# Mutating a helical minibinder against Cmr5

The target is Cmr5, a small subunit of the type III-B CRISPR (Cmr) complex. The binding site is almost entirely helical, with an exposed hydrophobic patch bordered by charged side chains. Every structure and binding effect below is a computed prediction, and none comes from an experiment.

Target sequence: MVQNNLDYFCAEYGMEIAKCAKCKSDETTIQKSLGVLQEDGLFAFILYLESKNDACIKKEIAQLLNKVELTQNANEKNLRKNIQEITRNINDMFLAKDLIEKTLVYARYHAKALKDEEK

Starting binder, 65 residues: MIRRIMRRLGIPESDWPAIEAAYRDKVREGRAYQFLMFLVGEARRKYDASDAVMREVKEEIARNQ

In silico complex, binder last:
């Protein structure tokens, strides 16, 4: 049983993703990638991020997966391969999906909160 | 409805217990639709589900939402 609070990690990495959102396009990428993950799966999700050339989201997701030990030495350049390997084990697949989803939800909340502070 | 969907997607019965357990958790959270759509999306790559089967299953899921 994992001793660490997984929700805490999702919140922390989500905050880091939100900090990288420098423009509306970055914020849209967070929202759309979440939808792709939820409706089209993990592989489609990573392909979408690659189409947007969004290194920050990929970096933070890789660090999250390393932190929870679903991957070893994942980074933004090898994330696709690591995602493919994760999906070979169905329980790992579901866990990765849930953690990435929660992280993106937190990223959206943090990004919205940052914009509200500008008011 | 989940077992019918899994059968139509070509999901081997060895994976059914894990999928059913995850589905039950998602139903409790009110996220059954999102989970089923995710499962259909993964079936293309993981279980070689055809586009026609995926479309038929997605339509069935939408009708029961």
């Amino acid at each position: 049983m994992v001793q660490n609070n997984l929700d805490y990690f999702c919140a922390e990495y989500g905050m880091e993703i939100a900090k990288c959102a420098k423009c509306k396009s970055d914020e849209t990428t967070i929202q759309k990638s979440l939808g792709v993950l939820q409706e089209d799966g993990l592989f489609a999700f990573i392909l979408y991020l690659e189409s947007k050339n969004d290194a920050c989201i990929k970096k933070e997701i890789a660090q999250l997966l390393n932190k929870v030990e679903l991957t070893q030495n994942a980074n933004e350049k090898n994330l696709r391969k690591n995602i493919q390997e994760i999906t070979r084990n169905i329980n790992d697949m579901f866990l990765a999906k849930d953690l990435i989803e929660k992280t993106l939800v937190y990223a959206r909340y943090h990004a919205k909160a940052l914009k509200d502070e500008e008011k | 409805m989940i077992r019918r969907i899994m059968r139509r997607l070509g999901i081997p019965e060895s994976d059914w217990p894990a999928i059913e357990a995850a589905y039950r958790d998602k139903v409790r959270e009110g996220r059954a639709y999102q989970f089923l759509m995710f499962l259909v999306g993964e079936a293309r790559r993981k279980y070689d589900a055809s586009d026609a089967v995926m479309r038929e299953v997605k339509e069935e899921i939408a009708r029961n939402q």

The site spans two stretches of the target, Leu37 to Leu47 and Thr87 to Glu101. In the starting model, the binder's second helix lies against target Ile90 and Phe94, while its third reaches across Gln38, Gly41, Phe43 and Met93. Each round makes one mutation in the parent sequence, meaning the best design so far.

## Round 1: Gly41Tyr

Gly41Tyr is predicted to be a large loss for binding. The binder's Gly41, in helix 3, just grazes target Glu39 and Asp40. With tyrosine there, the complex cannot be modelled reliably. The likely reading is that the helix comes too close to the target to admit an aromatic ring. The mutation is dropped.

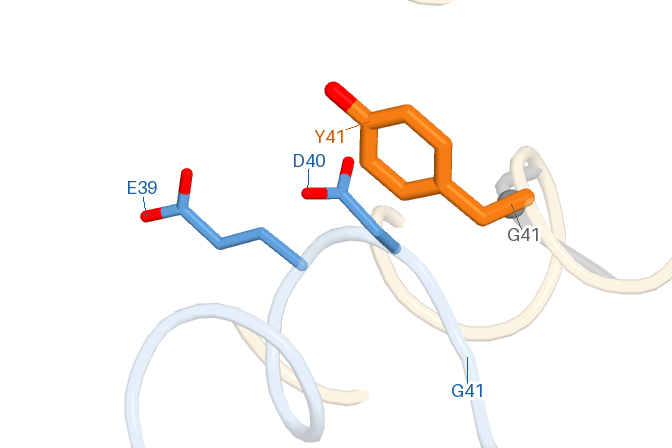
Binder Gly41Tyr laid onto the parent's pose near target Glu39, Asp40 and Gly41, with the old residue in gray, the new side chain in orange and target residues in blue. Throughout, dashed lines are the polar contacts of just the one model drawn; the text follows the consensus of the predictions, so the two can differ.

## Round 2: Arg31Gln

With Arg31Gln, the binder is predicted to perform like the parent sequence. Arg31, in helix 3, makes only marginal contact with target Glu101, and glutamine has no lasting partner on the target. Opposite charges can look like a useful pair, but this one apparently contributes little. Arg31 stays.

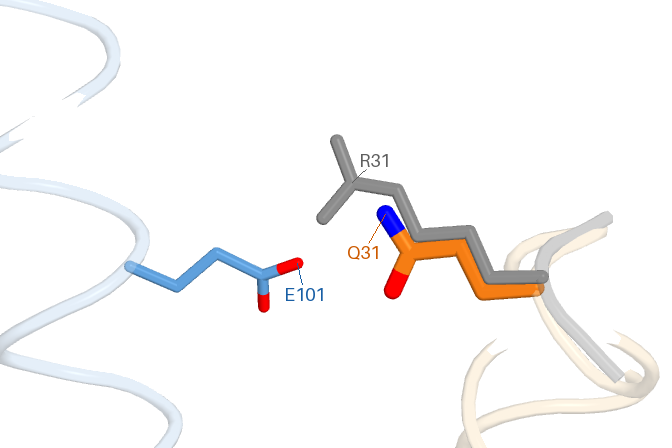
Binder Arg31Gln, shown with target Glu101.

## Round 3: Glu42Met

Glu42Met is expected to lower affinity for the target sharply. The binder's Glu42, in helix 3, rests against target Gly41 and Met93 and hydrogen-bonds to the backbone of Leu42. The methionine variant has no dependable placement. Methionine offers similar reach but no carboxylate, which suggests that the polar tip matters. It is not kept.

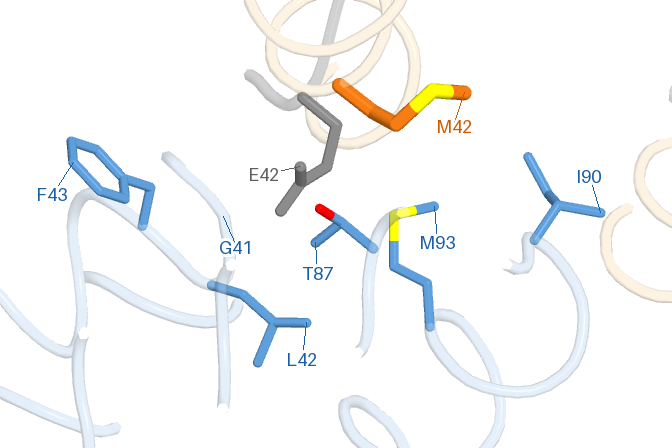
Binder Glu42Met among target Gly41, Leu42, Phe43, Thr87, Ile90 and Met93.

## Round 4: Glu42Trp

Introduced at the same position, Glu42Trp is a major setback for predicted binding. Again no trustworthy complex emerges. A flexible chain and a large ring both do badly, so the simplest inference is that each misses glutamate's hydrogen bond to the target backbone. Hydrophobic neighbours do not necessarily make a hydrophobic pocket. Glu42 remains.

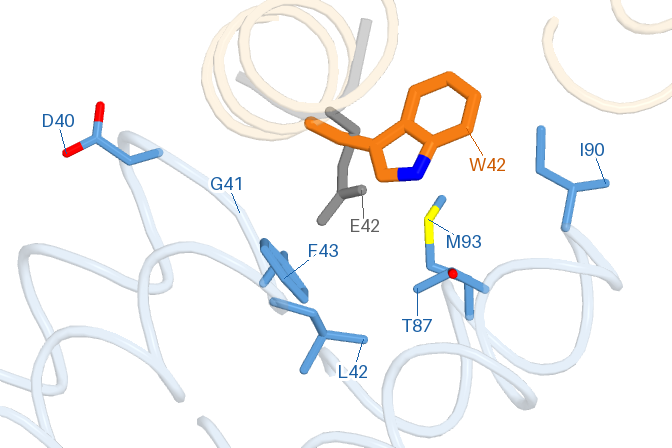
Binder Glu42Trp among target Asp40, Gly41, Leu42, Phe43, Thr87, Ile90 and Met93.

## Round 5: Ile19Leu

Ile19Leu is a heavy loss for modelled binding. Ile19 sits in helix 2 against target Ile90 and Phe94, whereas the leucine variant yields no convincing binding mode. The two side chains are equal in size and similarly hydrophobic, so shape is the probable issue: leucine branches one carbon farther from the backbone. The parent sequence is unchanged.

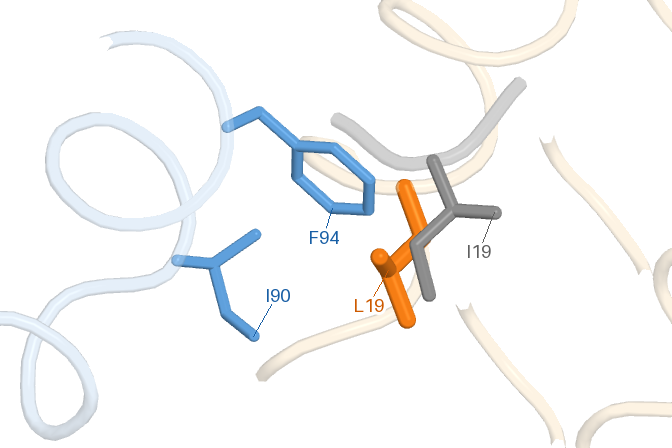
Binder Ile19Leu beside target Ile90 and Phe94.

## Round 6: Phe38Asn

With Phe38Asn, the binder is predicted to fall far short of the parent sequence. The ring of Phe38, in helix 3, lies among target Gly41, Met93, Phe94 and Lys97, and its backbone hydrogen-bonds to that of target Gln38. The asparagine variant cannot be placed with confidence. A small polar amide is presumably a poor cover for this broad, largely nonpolar surface, and Phe38 is retained.

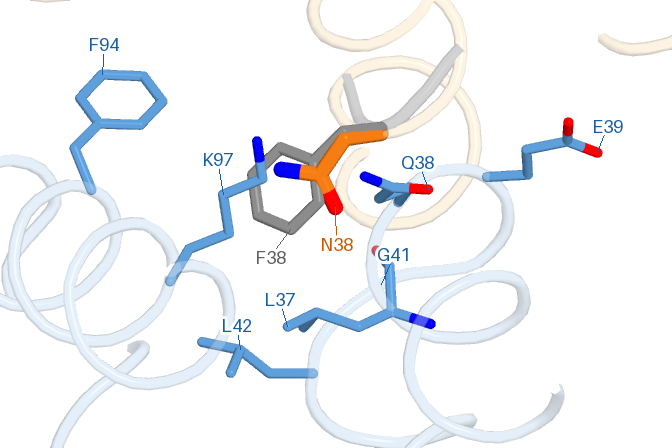
Binder Phe38Asn laid onto the parent's pose, with target Leu37, Gln38, Glu39, Gly41, Leu42, Phe94 and Lys97.

## Round 7: Ala18Leu

Ala18Leu is expected to lower affinity for the target. Ala18, in helix 2, brushes target Ile90, Asn91 and Phe94. Leucine makes fuller contact with Ile90 and Asn91 but no longer touches Phe94. The added bulk may disturb how the helix seats, or put a greasy group too near the polar Asn91. Alanine stays.

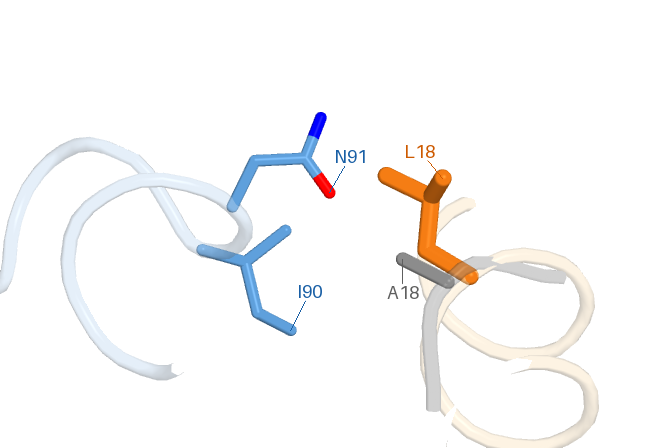
Binder Ala18Leu next to target Ile90 and Asn91.

## Round 8: Arg45Tyr

Arg45Tyr is an improvement for predicted binding. Both side chains reach from helix 3 to target Phe43, but an aromatic ring is plausibly a better partner for phenylalanine here than a flexible, charged chain.

Elsewhere, binder Ala18 settles against target Ile90, and binder Gln34 gains a hydrogen bond to target Gln38, while binder Phe38 loses its backbone bond to that residue. The benefit may therefore include a small shift in seating. Tyr45 joins the parent sequence.

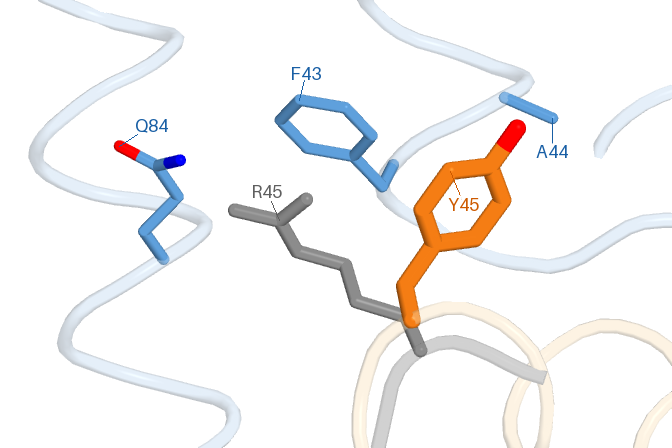
Binder Arg45Tyr with target Phe43, Ala44 and Gln84.

## Round 9: Gln34Tyr

Gln34Tyr is computed to be a large loss for binding. Gln34, in helix 3, both leans on and hydrogen-bonds to target Gln38. Tyrosine gives that up and lies against Glu39 instead, while binder Tyr45 picks up target Gln84. The ring seems to fit poorly in the space glutamine occupies, so it is not carried forward.

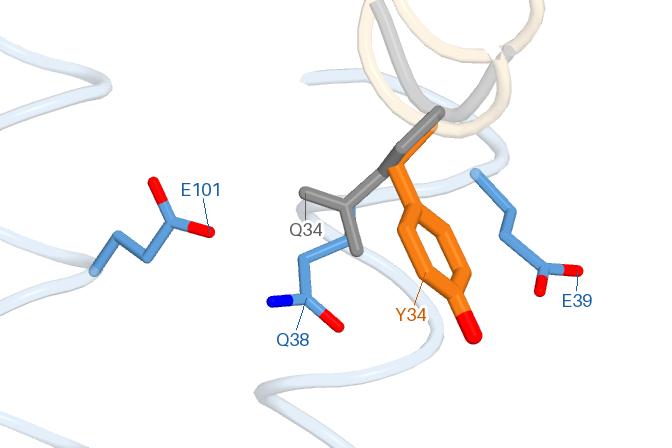
Binder Gln34Tyr near target Gln38, Glu39 and Glu101.

## Round 10: Gln34Asn

With Gln34Asn, the binder is predicted to underperform the parent sequence, though less severely. Asparagine still touches target Gln38, but its hydrogen bonds go to Lys97 and Glu101. Binder Phe38 regains its backbone bond to Gln38 and meets target Leu42, while binder Ala18 loses Ile90.

New hydrogen bonds do not guarantee a better design. Taken with tyrosine, the result suggests that glutamine's length and slim shape suit its place beside Gln38. Gln34 is kept.

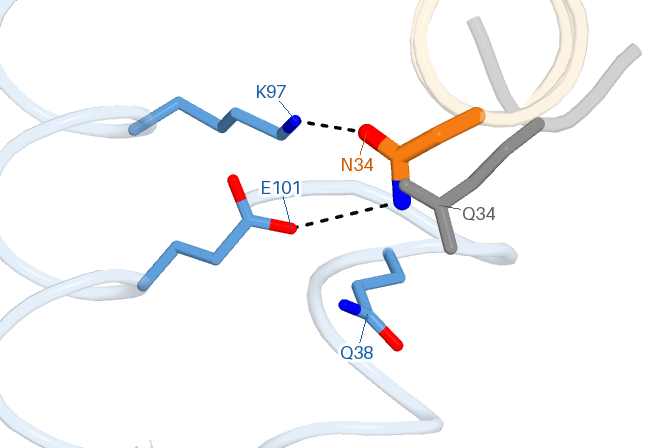
Binder Gln34Asn with target Gln38, Lys97 and Glu101.

## Round 11: Met54Ala

Met54Ala is expected to leave affinity for the target about where it is. Neither residue at this helix 4 position keeps in contact with Cmr5. Binder Lys58 gains a hydrogen bond to the backbone of target Glu39, while Gln34 loses its bond to target Gln38 and Glu42 its contact with target Gly41. These shifts bring no clear net change, and Met54 stays.

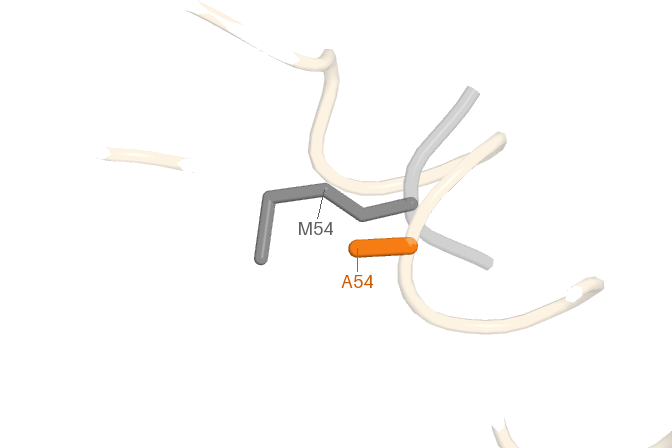
Binder Met54Ala, with no target residue close enough to draw.

## Round 12: Asp48Gly

Introduced into a binder loop, Asp48Gly is a neutral change for predicted binding. Neither aspartate nor glycine engages the target. The loop apparently tolerates both the lost charge and the extra flexibility, but the parent sequence keeps Asp48.

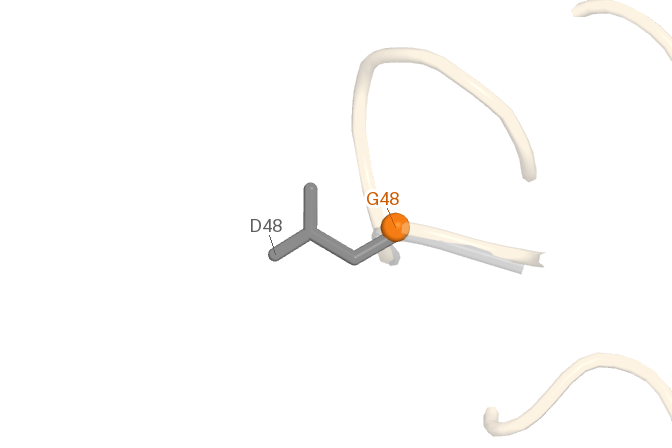
Binder Asp48Gly, with no target residue within drawing range.

## Round 13: Ile19Leu

Ile19Leu, now made alongside Tyr45, is predicted to be a large loss for binding. This time leucine is modelled against target Ile90 and Phe94, just as isoleucine is, and binder Gln34 adds a hydrogen bond to target Glu101. The contacts do not explain the drop. Still, the same result in two backgrounds points to a need for isoleucine's shape, at the interface or within the binder's fold. Ile19 stays.

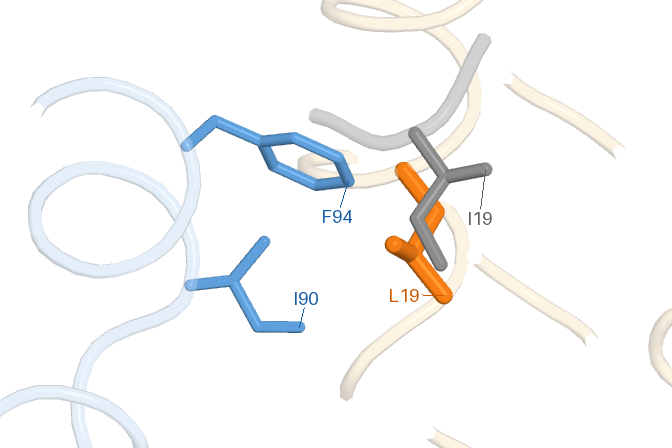
Binder Ile19Leu with target Ile90 and Phe94.

## Round 14: Phe38Leu

With Phe38Leu, the binder is predicted to trail the parent sequence by a wide margin. Phenylalanine covers target Gly41, Met93, Phe94 and Lys97, while leucine gives no reliable complex. Since both asparagine and leucine do badly, hydrophobicity alone looks insufficient, and the ring's broad, flat face probably matters. Leucine is dropped.

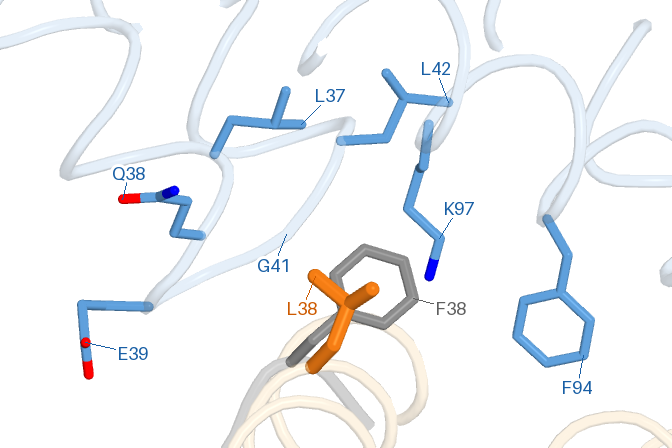
Binder Phe38Leu among target Leu37, Gln38, Glu39, Gly41, Leu42, Phe94 and Lys97.

## Round 15: Asp15Asn

Asp15Asn is expected to lower affinity for the target substantially. Asp15, in helix 2, sits against target Ile90, which asparagine only skims. Binder Ala18 also loses Ile90, and Gln34 loses its hydrogen bond to target Gln38.

Aspartate has no salt bridge to the target, so the role of its charge is unclear. It may stabilize the start of helix 2, where acidic residues are often favorable. Asp15 is retained.

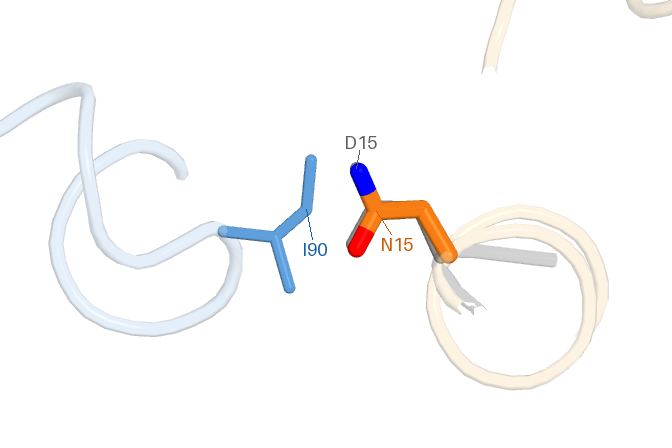
Binder Asp15Asn beside target Ile90.

## Round 16: Val40Ala

Val40Ala is a large improvement for predicted binding. Neither residue at this helix 3 position has a persistent target contact, so the effect appears indirect. Binder Glu42 adds a hydrogen bond to the backbone of target Phe43, Lys46 comes against target Met93, and Lys58 bonds to the backbone of target Glu39. Binder Gln34 loses its hydrogen bond to target Gln38, which suggests that bond is dispensable.

Alanine is smaller than valine and a better helix former, so it may steady helix 3 or let the binder's helices settle into a better arrangement. Ala40 joins the parent sequence.

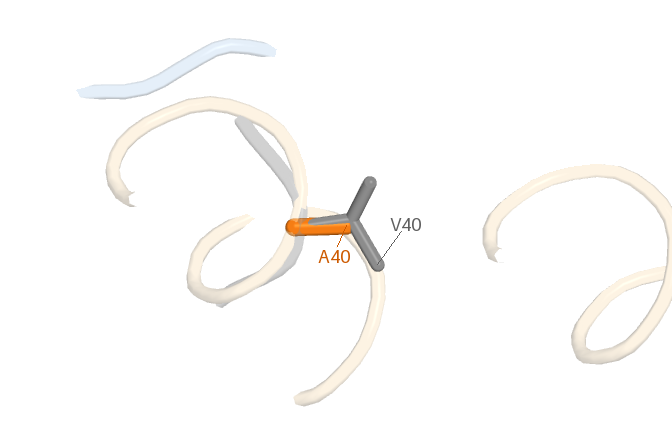
Binder Val40Ala, with no target residue near enough to be shown.

## Round 17: Met37Asn

Met37Asn is binding-neutral in the prediction. In the current parent sequence, Met37 in helix 3 rests against target Glu39. Asparagine keeps that contact and adds a hydrogen bond, and binder Gln34 recovers its bond to target Gln38. Such bonds may gain little over those the same groups could make with water. Met37 stays.

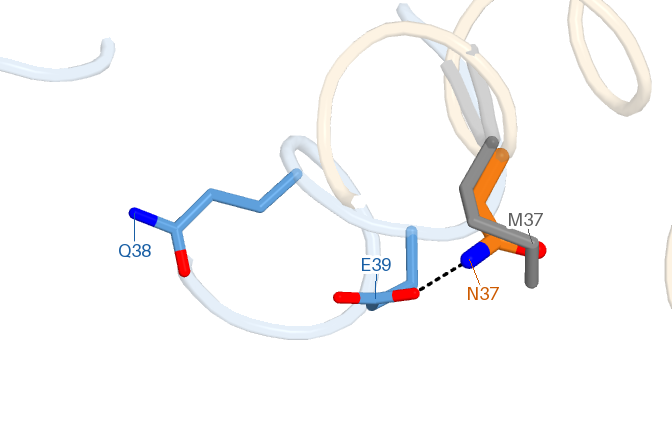
Binder Met37Asn with target Gln38 and Glu39.

## The resulting design

The best design carries Arg45Tyr and Val40Ala. It is predicted to bind far better than the starting binder, and its interface is modelled with confidence.

Final sequence: MIRRIMRRLGIPESDWPAIEAAYRDKVREGRAYQFLMFLAGEARYKYDASDAVMREVKEEIARNQ

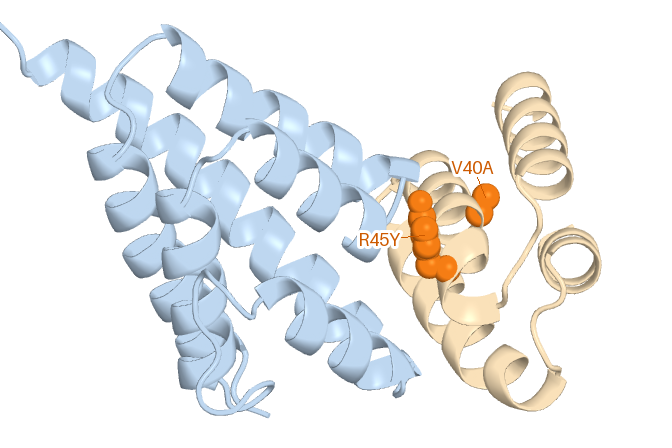
The whole final complex, with the target in pale blue, the binder in pale orange and the side chains that differ from the start as orange spheres.

## What Cmr5 wants from a binder

The predictions favor closely fitted cover for the hydrophobic patch. That means binder Phe38 against target Gly41, Leu42, Phe94 and Lys97, and Ile19 against Ile90 and Phe94. Asp15 belongs beside target Ile90, and an aromatic Tyr45 is preferred to arginine at target Phe43.

Among polar contacts, they favor binder Glu42, bonded to the backbone of target Leu42 and Phe43, and Gln34 alongside target Gln38. The final model also has binder Ala22 and Phe35 on Phe94, Lys46 at Thr87 and Met93, and salt bridges from Lys26 to Asp98 and Lys58 to Asp40. Those binder positions are not mutated here, so their individual worth is unknown.

Small residues are favored at binder positions 18, 40 and 41, while positions 31, 37, 48 and 54 tolerate the substitutions tried. The predictions argue against adding bulk where the helices approach the target, making position 42 hydrophobic, or assuming that conservative swaps at 15, 19, 34 and 38 are safe. On this surface, they reward a well-seated helix more consistently than an extra side-chain hydrogen bond.